Redesigning a nanobody against a bacterial methyltransferase domain-containing protein

The target, a methyltransferase domain-containing protein from the Terrabacteria group: MLNQKGFNLWANDYDKTVQVSEEKNEYPFAGYKKILNMIFNEVMKKPQSNVLDIGFGTGVLTGKLYENGHAIDGIDFSSEMIRHAQMKMPDANLMEWDFSKGLPDSLKQKKYDFIISTYALHHLSDREKVGFIHNLLPLLSKTGKILIGDISFKNRQQLEQCKSDNLSHWDHDEFYFAADEITEALTPYGHCEYQSVSHCGGIFVITA

The starting nanobody, numbered sequentially along its chain: EVQLVESGGGLVQAGGSLRLSCVASGISRLAFEMAWYRQPPGNERDWVATIFPDITDYADSVKGRFTVSRDNAKNTLYLQMNSLEPEDTATYYCWDFRRDIWGQGTLVTVSS

A model of the two together, with the target as the first chain:
């Protein structure tokens, strides 16, 4: 079970004037800051770890890990994301890659202590999620973990309830995680634990 | 179907202020992460600012002068630009990171 005790990813909170759903526990952002902070703290337990970030975006989480001495590899589909992140993390190995095509061959020879992905996998269909996660397992070191923080629900019923409650704001082009379904589908390949953080967000911890 | 449209650009004297808007259409809500970029004439596109729900980050060149904000009810992202300098002259773009969608841009010209 992950917690927020220890390090604070959000120590320099610059702009409090913008009010968003996370503070009001609303879809789709409820739990966002807590989820990222919990993943940050888990990775920080192993100093100078090897980290792969899938869909690192503008580098909010990954940049802080880099600053704290972790070795960073990352993939994102956007060349603009790569350029922006590389300026902040000159020593990071960042690669432009389309996740729907699987993993680049260059990663197949590496082992990671942590593979993280935050709010980056809900563009994959349910079947694509399982296949993609399965392909990540061989990249883990002996004690390595996959940490996924995303829009997610304990089960399909809760997902459908959230959709019904938020129909006017629901993003129909995204495929959110149903934790019981993902956990069951991953059973042949590894161990998957889920921790709800909010009514529409949580963390998966996956080991080989 | 999803479109981002910037507005609010124009000609302003150095030291002046402008407020840019980016209106999203074809979607029910703004993306989780949004950004402003700018492209000076004849140059590459440069990052200006990023906003996550209630966290902002800025390029060093604009920090303290520019403020990004969002209004989710109006599906609108804003960039307040104060103390403008001639080097701020550029076409400004908003970007939906998750959908990889760029607006068409709005030109800001800062005269000395």
């Amino acid at each position: 079970m992950l917690n927020q005790k220890g390090f604070n990813l959000w120590a320099n909170d610059y702009d409090k004037t913008v009010q968003v759903s996370e503070e009001k526990n609303e879809y789709p952002f409820a739990g966002y800051k807590k989820i990222l902070n919990m993943i940050f703290n888990e990775v920080m337990k192993k100093p100078q770890s090897n980290v792969l970030d899938i869909g690192f975006g503008t580098g909010v989480l990954t940049g802080k890990l880099y600053e704290n001495g972790h070795a960073i590899d990352g993939i994102d589909f956007s060349s603009e994301m790569i350029r922006h992140a590389q300026m902040k993390m000159p020593d990071a190995n960042l690669m432009e890659w389309d996740f729907s095509k699987g993993l680049p061959d260059s990663l197949k020879q590496k082992k990671y202590d942590f593979i993280i992905s935050t709010y980056a996998l809900h563009h994959l269909s349910d079947r694509e999620k399982v296949g993609f996660i399965h392909n990540l397992l061989p990249l883990l070191s002996k004690t390595g973990k996959i940490l996924i923080g995303d829009i997610s629900f304990k089960n399909r019923q809760q997902l459908e309830q959230c959709k019904s409650d938020n129909l006017s704001h629901w993003d129909h082009d995204e495929f959110y995680f149903a934790a019981d379904e993902i956990t069951e589908a991953l059973t042949p390949y590894g161990h998957c634990e889920y921790q709800s953080v909010s009514h529409c967000g949580g963390i998966f911890v996956i080991t080989a | 179907e999803v479109q981002l449209v910037e507005s609010g650009g124009g000609l302003v004297q150095a030291g002046g202020s402008l407020r840019l808007s980016c209106v999203a259409s074809g979607i029910s809500r703004l993306a989780f992460e949004m950004a402003w970029y700018r492209q000076p004439p004849g140059n590459e596109r440069d990052w200006v600012a990023t906003i996550f729900p209630d966290i902002t980050d800025y390029a060093d060149s604009v920090k303290g002068r520019f403020t990004v904000s969002r209004d989710n009810a109006k599906n609108t992202l804003y960039l307040q630009m104060n103390s403008l300098e001639p080097e701020d002259t550029a076409t400004y773009y908003c970007w939906d990171f998750r959908r990889d969608i760029w607006g068409q841009g709005t030109l800001v010209t800062v005269s000395s």

All structures and binding outcomes here were computational predictions, and none was measured.

Variant 1. We begin with P to V at position 53, in CDR2, whose predicted effect on binding was strongly favorable. Valine lay against the target's F29 and Y32, just as proline had, while the binder's nearby I55 gained contact with target Y32 and V60. Removing the proline ring may have let the loop settle better against this aromatic surface. This became the working design.

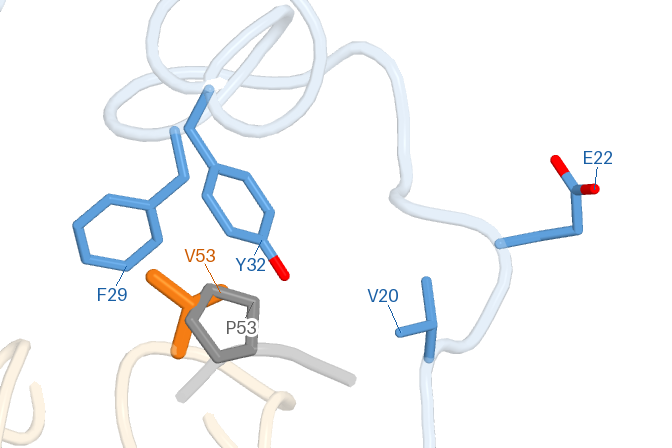
P to V at position 53, with the old side chain in gray, the new one in orange, and target residues including F29 and Y32 in blue. Only one of the repeated predictions is pictured each time, with dashes for its possible hydrogen bonds; the text goes by what most predictions agree on, which may be fewer bonds.

Variant 2. Next came V to P at position 53, D to E at 57 and F to Y at 97, which seemed in the model to hurt binding. The pose shifted, and proline retained only the target's F29. In CDR2, E57 preserved a salt bridge to target K88, and in CDR3, Y97 hydrogen-bonded to target D76. Undoing the valine was a plausible cause, and the set was dropped.

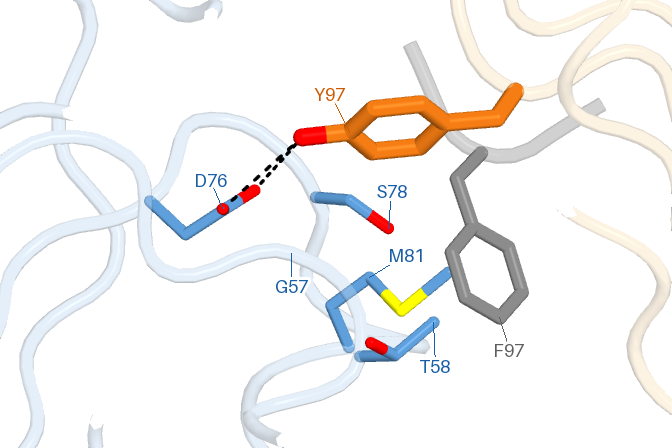
F to Y at position 97, with target G57, T58, D76, S78 and M81.

Variant 3. Following D to M at position 57, predicted binding was reduced. Methionine rested on the target's T58 but gave up the salt bridge to its helical K88. A nonpolar contact apparently could not replace that charge pair, so aspartate stayed.

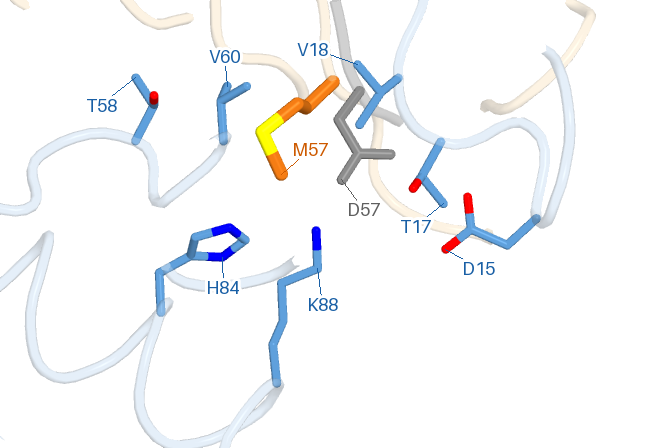
D to M at position 57, with target residues including T58, H84 and K88.

Variant 4. Relative to the working design, S to I at position 28, Y to G at 58 and F to G at 97 were predicted to disfavor complex formation. In CDR1, isoleucine touched the target's H169 and D171 but lacked serine's hydrogen bonds to the backbone of H169 and W170. The glycines removed aromatic rings, one from target T17 and the other from target T58 and M81. The pose also moved, so no single loss could be blamed, and nothing was kept.

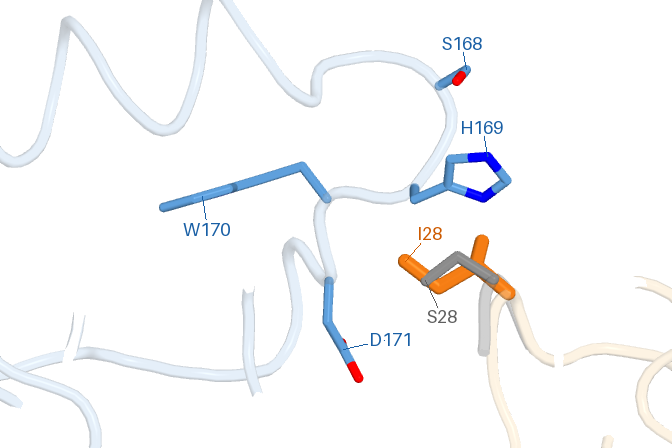
S to I at position 28, with target S168, H169, W170 and D171.

Variant 5. For F to D at position 52, V to P at 53 and T to A at 56, all in CDR2, the computed effect was strongly unfavorable. Phenylalanine had nestled among the target's Y32, L36 and V60. Aspartate offered hydrogen bonds to Y32 and T58 instead, while the binder's E33 and D54 lost theirs to those same residues. Position 56 had hardly been involved. The new acid and the restored proline may together have unsettled the loop, and the set was discarded.

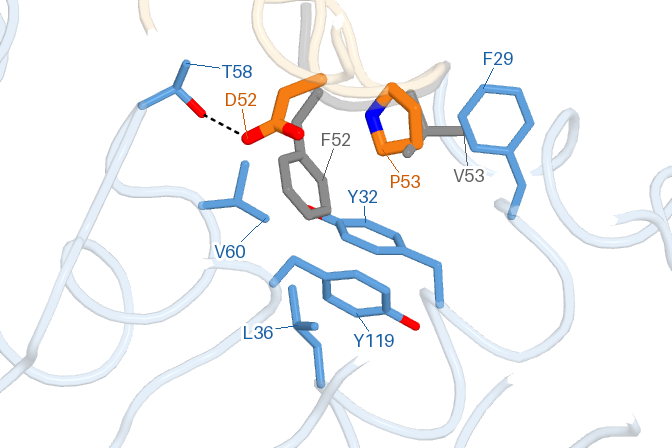
F to D at position 52 and V to P at 53, with target residues including F29, Y32, L36, T58 and V60.

Variant 6. The combination of F to I at position 32, I to V at 55 and Y to S at 58 seemed to matter little for predicted binding. In CDR1, isoleucine still met the target's F29 and Y119. The shorter V55 held on to target W10 but no longer reached Y32 or V60, and S58 let go of target T17. Those lost contacts looked dispensable here, but without a gain the working design stood.

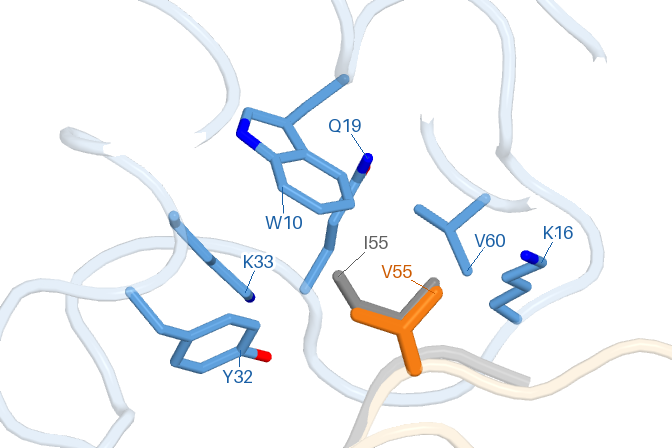
I to V at position 55, with target residues including W10, Y32 and V60.

Variant 7. After R to S at position 29, I to V at 55 and T to A at 56, modelled binding was weaker. The CDR1 arginine had formed salt bridges with the target's loop residues D171 and E174, whereas serine merely grazed target P28. Since V55 had just been tolerated and T56 made little contact, the missing positive charge was the likeliest explanation. Arginine stayed.

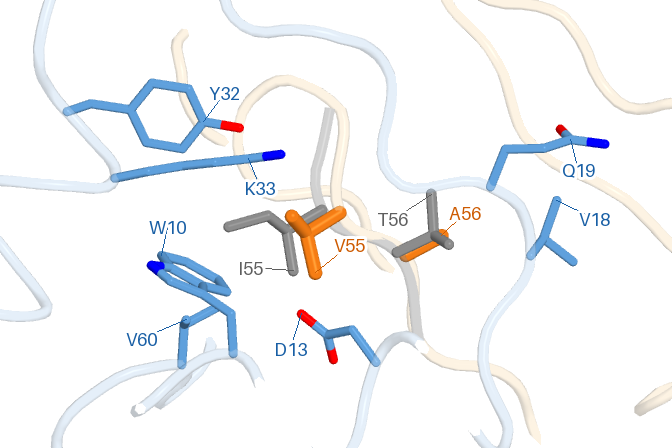
I to V at position 55 and T to A at 56, with target residues including W10, V18, Q19, Y32 and V60.

Variant 8. Compared with the working design, D to S at position 57 was expected to disfavor the complex. Serine only brushed the target's K88, and the binder's I55 slipped off target V60. With both a polar and a nonpolar replacement falling short, the negative charge appeared to be what counted, and it was retained.

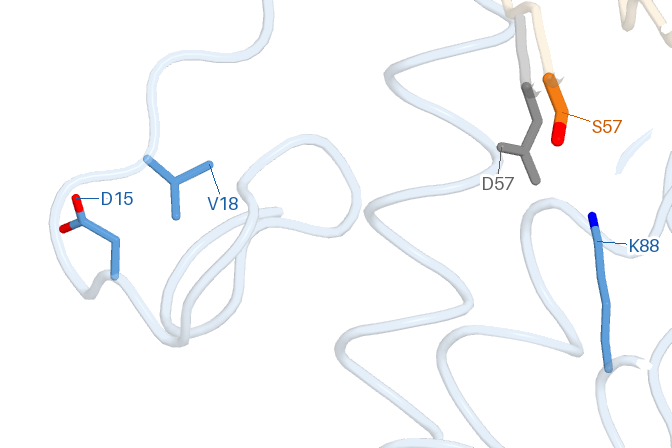
D to S at position 57, with target D15, V18 and K88.

Variant 9. Then came T to Q at position 50, D to T at 57 and F to Y at 97, with an unfavorable predicted effect. In CDR2, Q50 added hydrogen bonds to the target's H84 and T58 backbone, and Y97 again bonded to target D76. But T57 made no lasting contact, and the binder's R29 lost target E174. The broken salt bridges may have outweighed the additions, and the set was left behind.

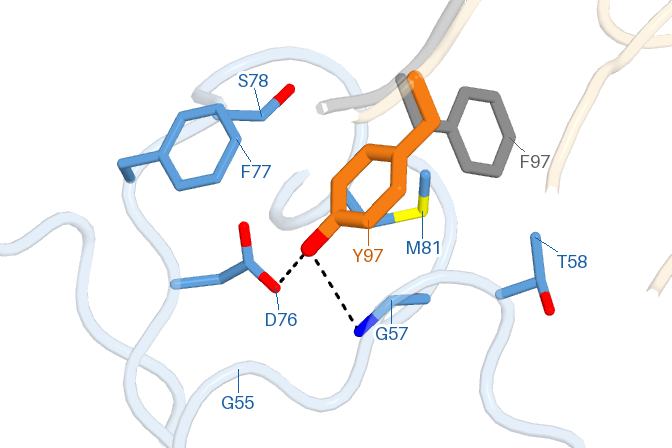
F to Y at position 97, with target residues including G57, D76, F77, S78 and M81.

Variant 10. Together, S to P at position 28, E to L at 33 and F to Y at 97 seemed in the model to help binding. Proline traded hydrogen bonds for close contact with the target's H169, W170 and D171. L33, also in CDR1, remained against target G57 and T58 without glutamate's hydrogen bonds. Tyrosine spread across target G57, F77, S78 and M81 and hydrogen-bonded to D76, which phenylalanine's bare ring could not do. The binder's R98 also gained a salt bridge to target E174. The credit could not be divided, and all three changes entered the working design.

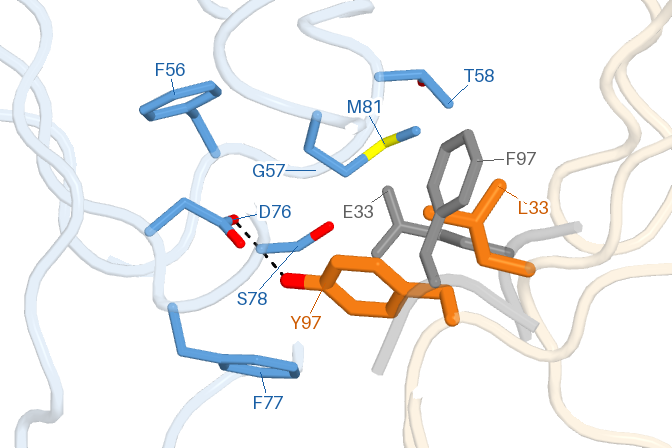
F to Y at position 97 and E to L at 33, with target residues including G57, T58, D76, F77 and M81.

Variant 11. Following T to M at position 50, D to G at 54 and T to S at 56, predicted binding fell. Methionine extended beyond the target's T58 to M81 and H84. Glycine surrendered a hydrogen bond to target Y32 and a salt bridge to K33, while S56 scarcely reached target K16. This variant alone could not say which change was costly, and none was adopted.

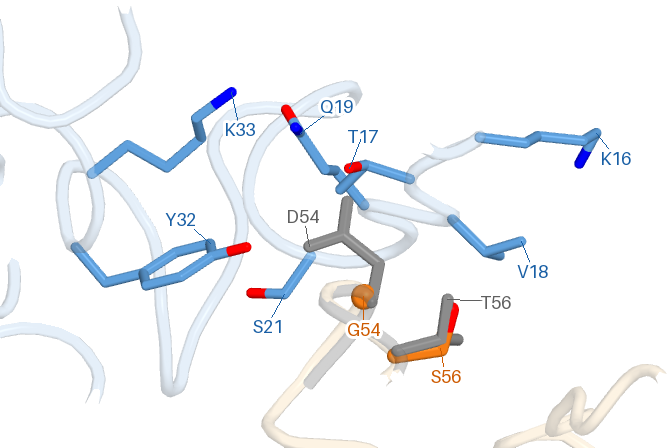
D to G at position 54 and T to S at 56, with target residues including K16, V18, Y32 and K33.

Variant 12. On its own, D to G at position 54 was predicted to leave complex formation about where it was. The salt bridge to the target's K33 disappeared, but glycine's backbone hydrogen-bonded to target Y32. So this charge pair seemed expendable, and its loss alone probably did not explain the previous result. The working design kept its aspartate.

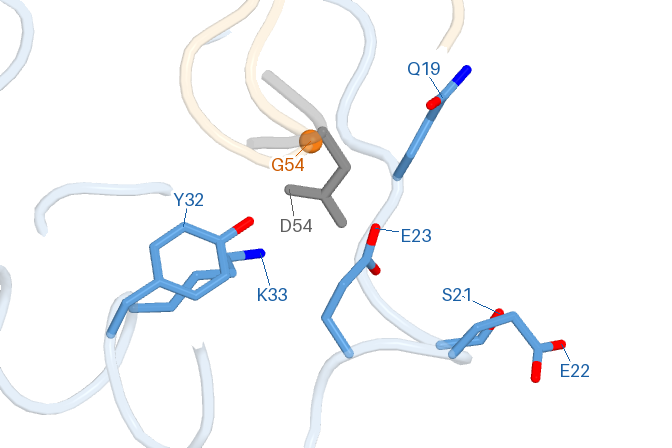
D to G at position 54, with target residues including S21, Y32 and K33.

Variant 13. For Y to G at position 97, the computed effect on binding was unfavorable. The hydrogen bond to the target's D76 and the broad contact from its G57 to M81 gave way to a faint touch on F77. This single change showed that the side chain contributed in the model, though it did not separate ring from hydroxyl. Tyrosine stayed.

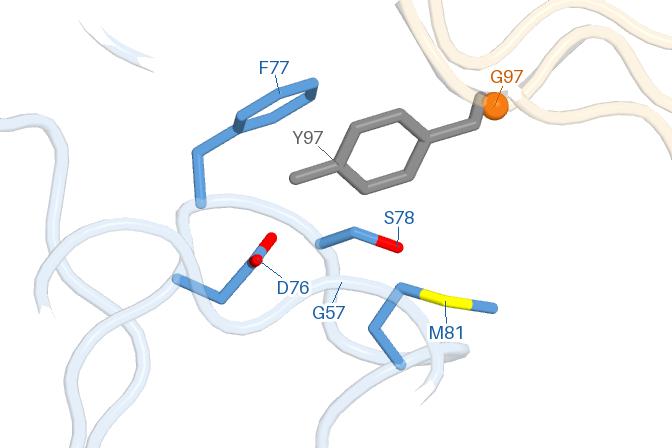
Y to G at position 97, with target G57, D76, F77, S78 and M81.

Variant 14. The set of D to G at position 54, T to A at 56 and D to Y at 57 seemed to hurt predicted binding badly. G54 and A56 made backbone hydrogen bonds to the target's S21 and Q19, respectively. Y57 lay against target V18, T58 and V60, abandoning K88. Losing that salt bridge fitted the earlier pattern, but the contacts did not explain why the drop was so large. The set was rejected.

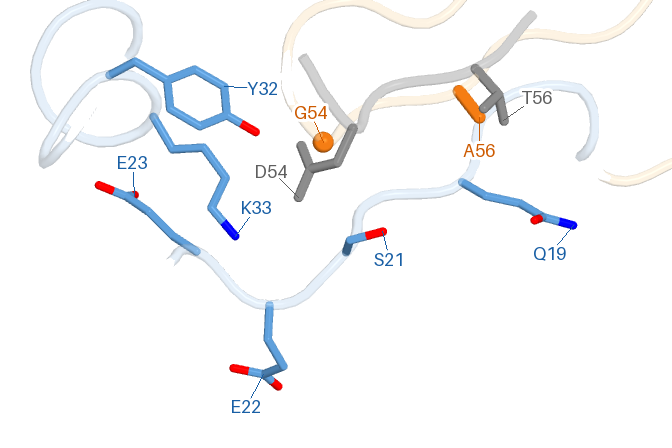
D to G at position 54 and T to A at 56, with target residues including Q19, S21, Y32 and K33.

Variant 15. After F to E at position 52, V to L at 53 and Y to L at 97, modelled binding was reduced. E52 hydrogen-bonded to the target's Y32 and T58, and L53 kept valine's partners. L97, however, retained only target M81 from tyrosine's wide footprint. That shrinkage echoed the glycine result and may have been the main cost, though it was not isolated. The working design was unchanged.

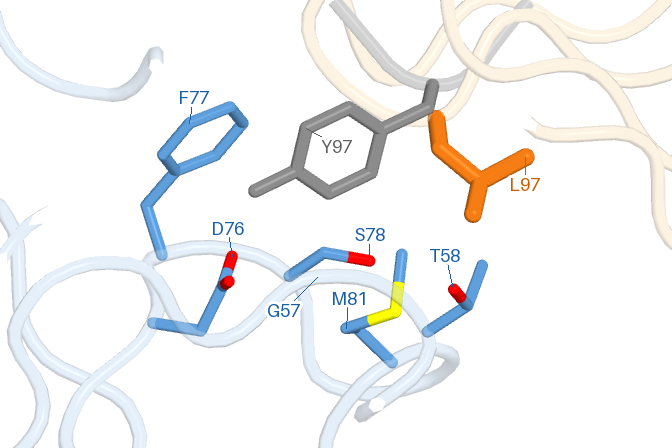
Y to L at position 97, with target G57, T58, D76, F77, S78 and M81.

Variant 16. Relative to the working design, T to M at position 50, F to D at 52 and D to E at 57 were predicted to favor complex formation. Methionine moved from the target's T58 to its helical M81 and H84. D52 stayed against target Y32 and hydrogen-bonded to it, as the binder's D54 ceased to. The longer E57 preserved the salt bridge to target K88 and added a hydrogen bond to H84. Each change had appeared in a losing variant, so context evidently mattered. D52, for instance, now had valine beside it instead of proline, and leucine at 33 instead of another acid. All three were carried forward.

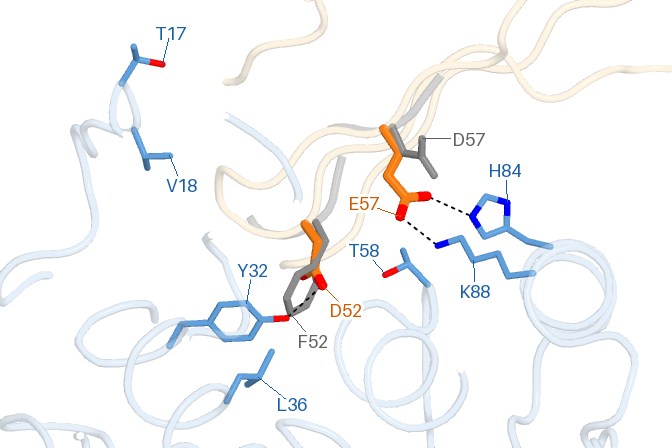
D to E at position 57 and F to D at 52, with target residues including Y32, T58, H84 and K88.

Variant 17. For P to S at position 28, F to I at 32 and T to S at 56, the predicted effect was unfavorable. S28 hydrogen-bonded to the target's W170 backbone but lost proline's snug fit along that loop. I32 kept target F29 and Y119 while losing target P28, Y32 and I151, and S56 contributed little contact. Isoleucine had been tolerated earlier, but phenylalanine now had more partners to lose. Either CDR1 change could have been responsible, and the set was not kept.

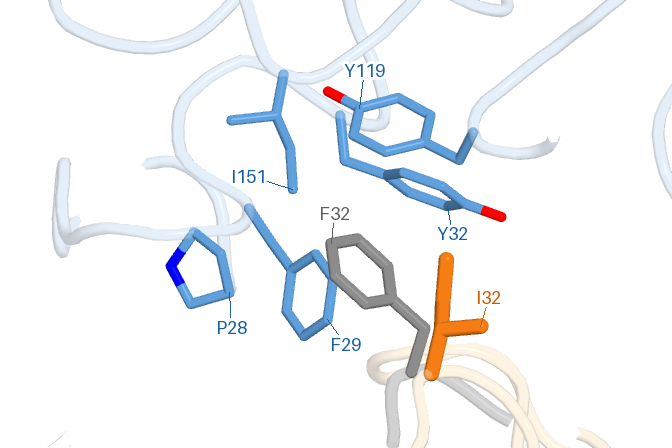
F to I at position 32, with target P28, F29, Y32, Y119 and I151.

The best design overall was variant 16, which carried P28, L33, M50, D52, V53, E57 and Y97. Its interface was modelled with confidence, and it was predicted to bind far better than the starting nanobody.

Its sequence: EVQLVESGGGLVQAGGSLRLSCVASGIPRLAFLMAWYRQPPGNERDWVAMIDVDITEYADSVKGRFTVSRDNAKNTLYLQMNSLEPEDTATYYCWDYRRDIWGQGTLVTVSS

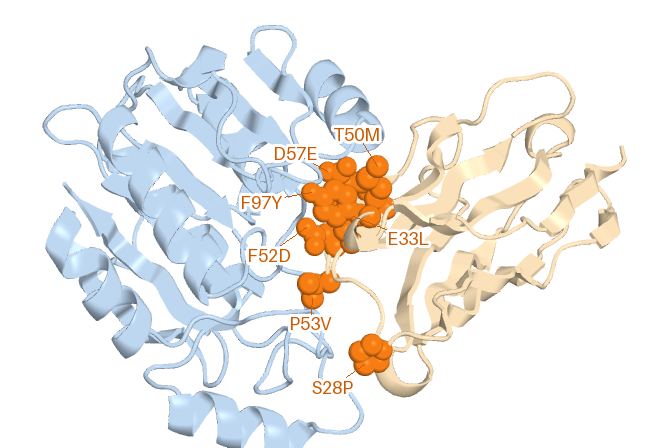
The whole final complex, with the target in pale blue, the binder in pale orange, and side chains that differ from the start as orange spheres.

So what did this target want from a binder? Single changes gave the clearest answers. The predictions favored valine over proline at binder position 53, against the target's F29 and Y32. They favored an acid at 57, facing target K88, and a substantial side chain at 97, where tyrosine could cover target F77, S78 and M81 and hydrogen-bond to D76.

With less certainty, since these changes came in groups, they favored proline at binder position 28 against the target's H169 loop, arginine at 29 toward target E174, and phenylalanine at 32 among the target's aromatic residues. Binder L33 on target T58, M50 on target M81 and H84, and D52 on target Y32 were supported only in combination. The binder's R98 and R99, never varied, also paired with the acidic loop carrying target D171.

The predictions argued against an uncharged residue at binder position 57, a return to proline at 53, and a smaller side chain at 97, while the charge at 54 appeared optional. Extra contacts elsewhere never rescued a variant that had lost its salt bridge to the target's K88.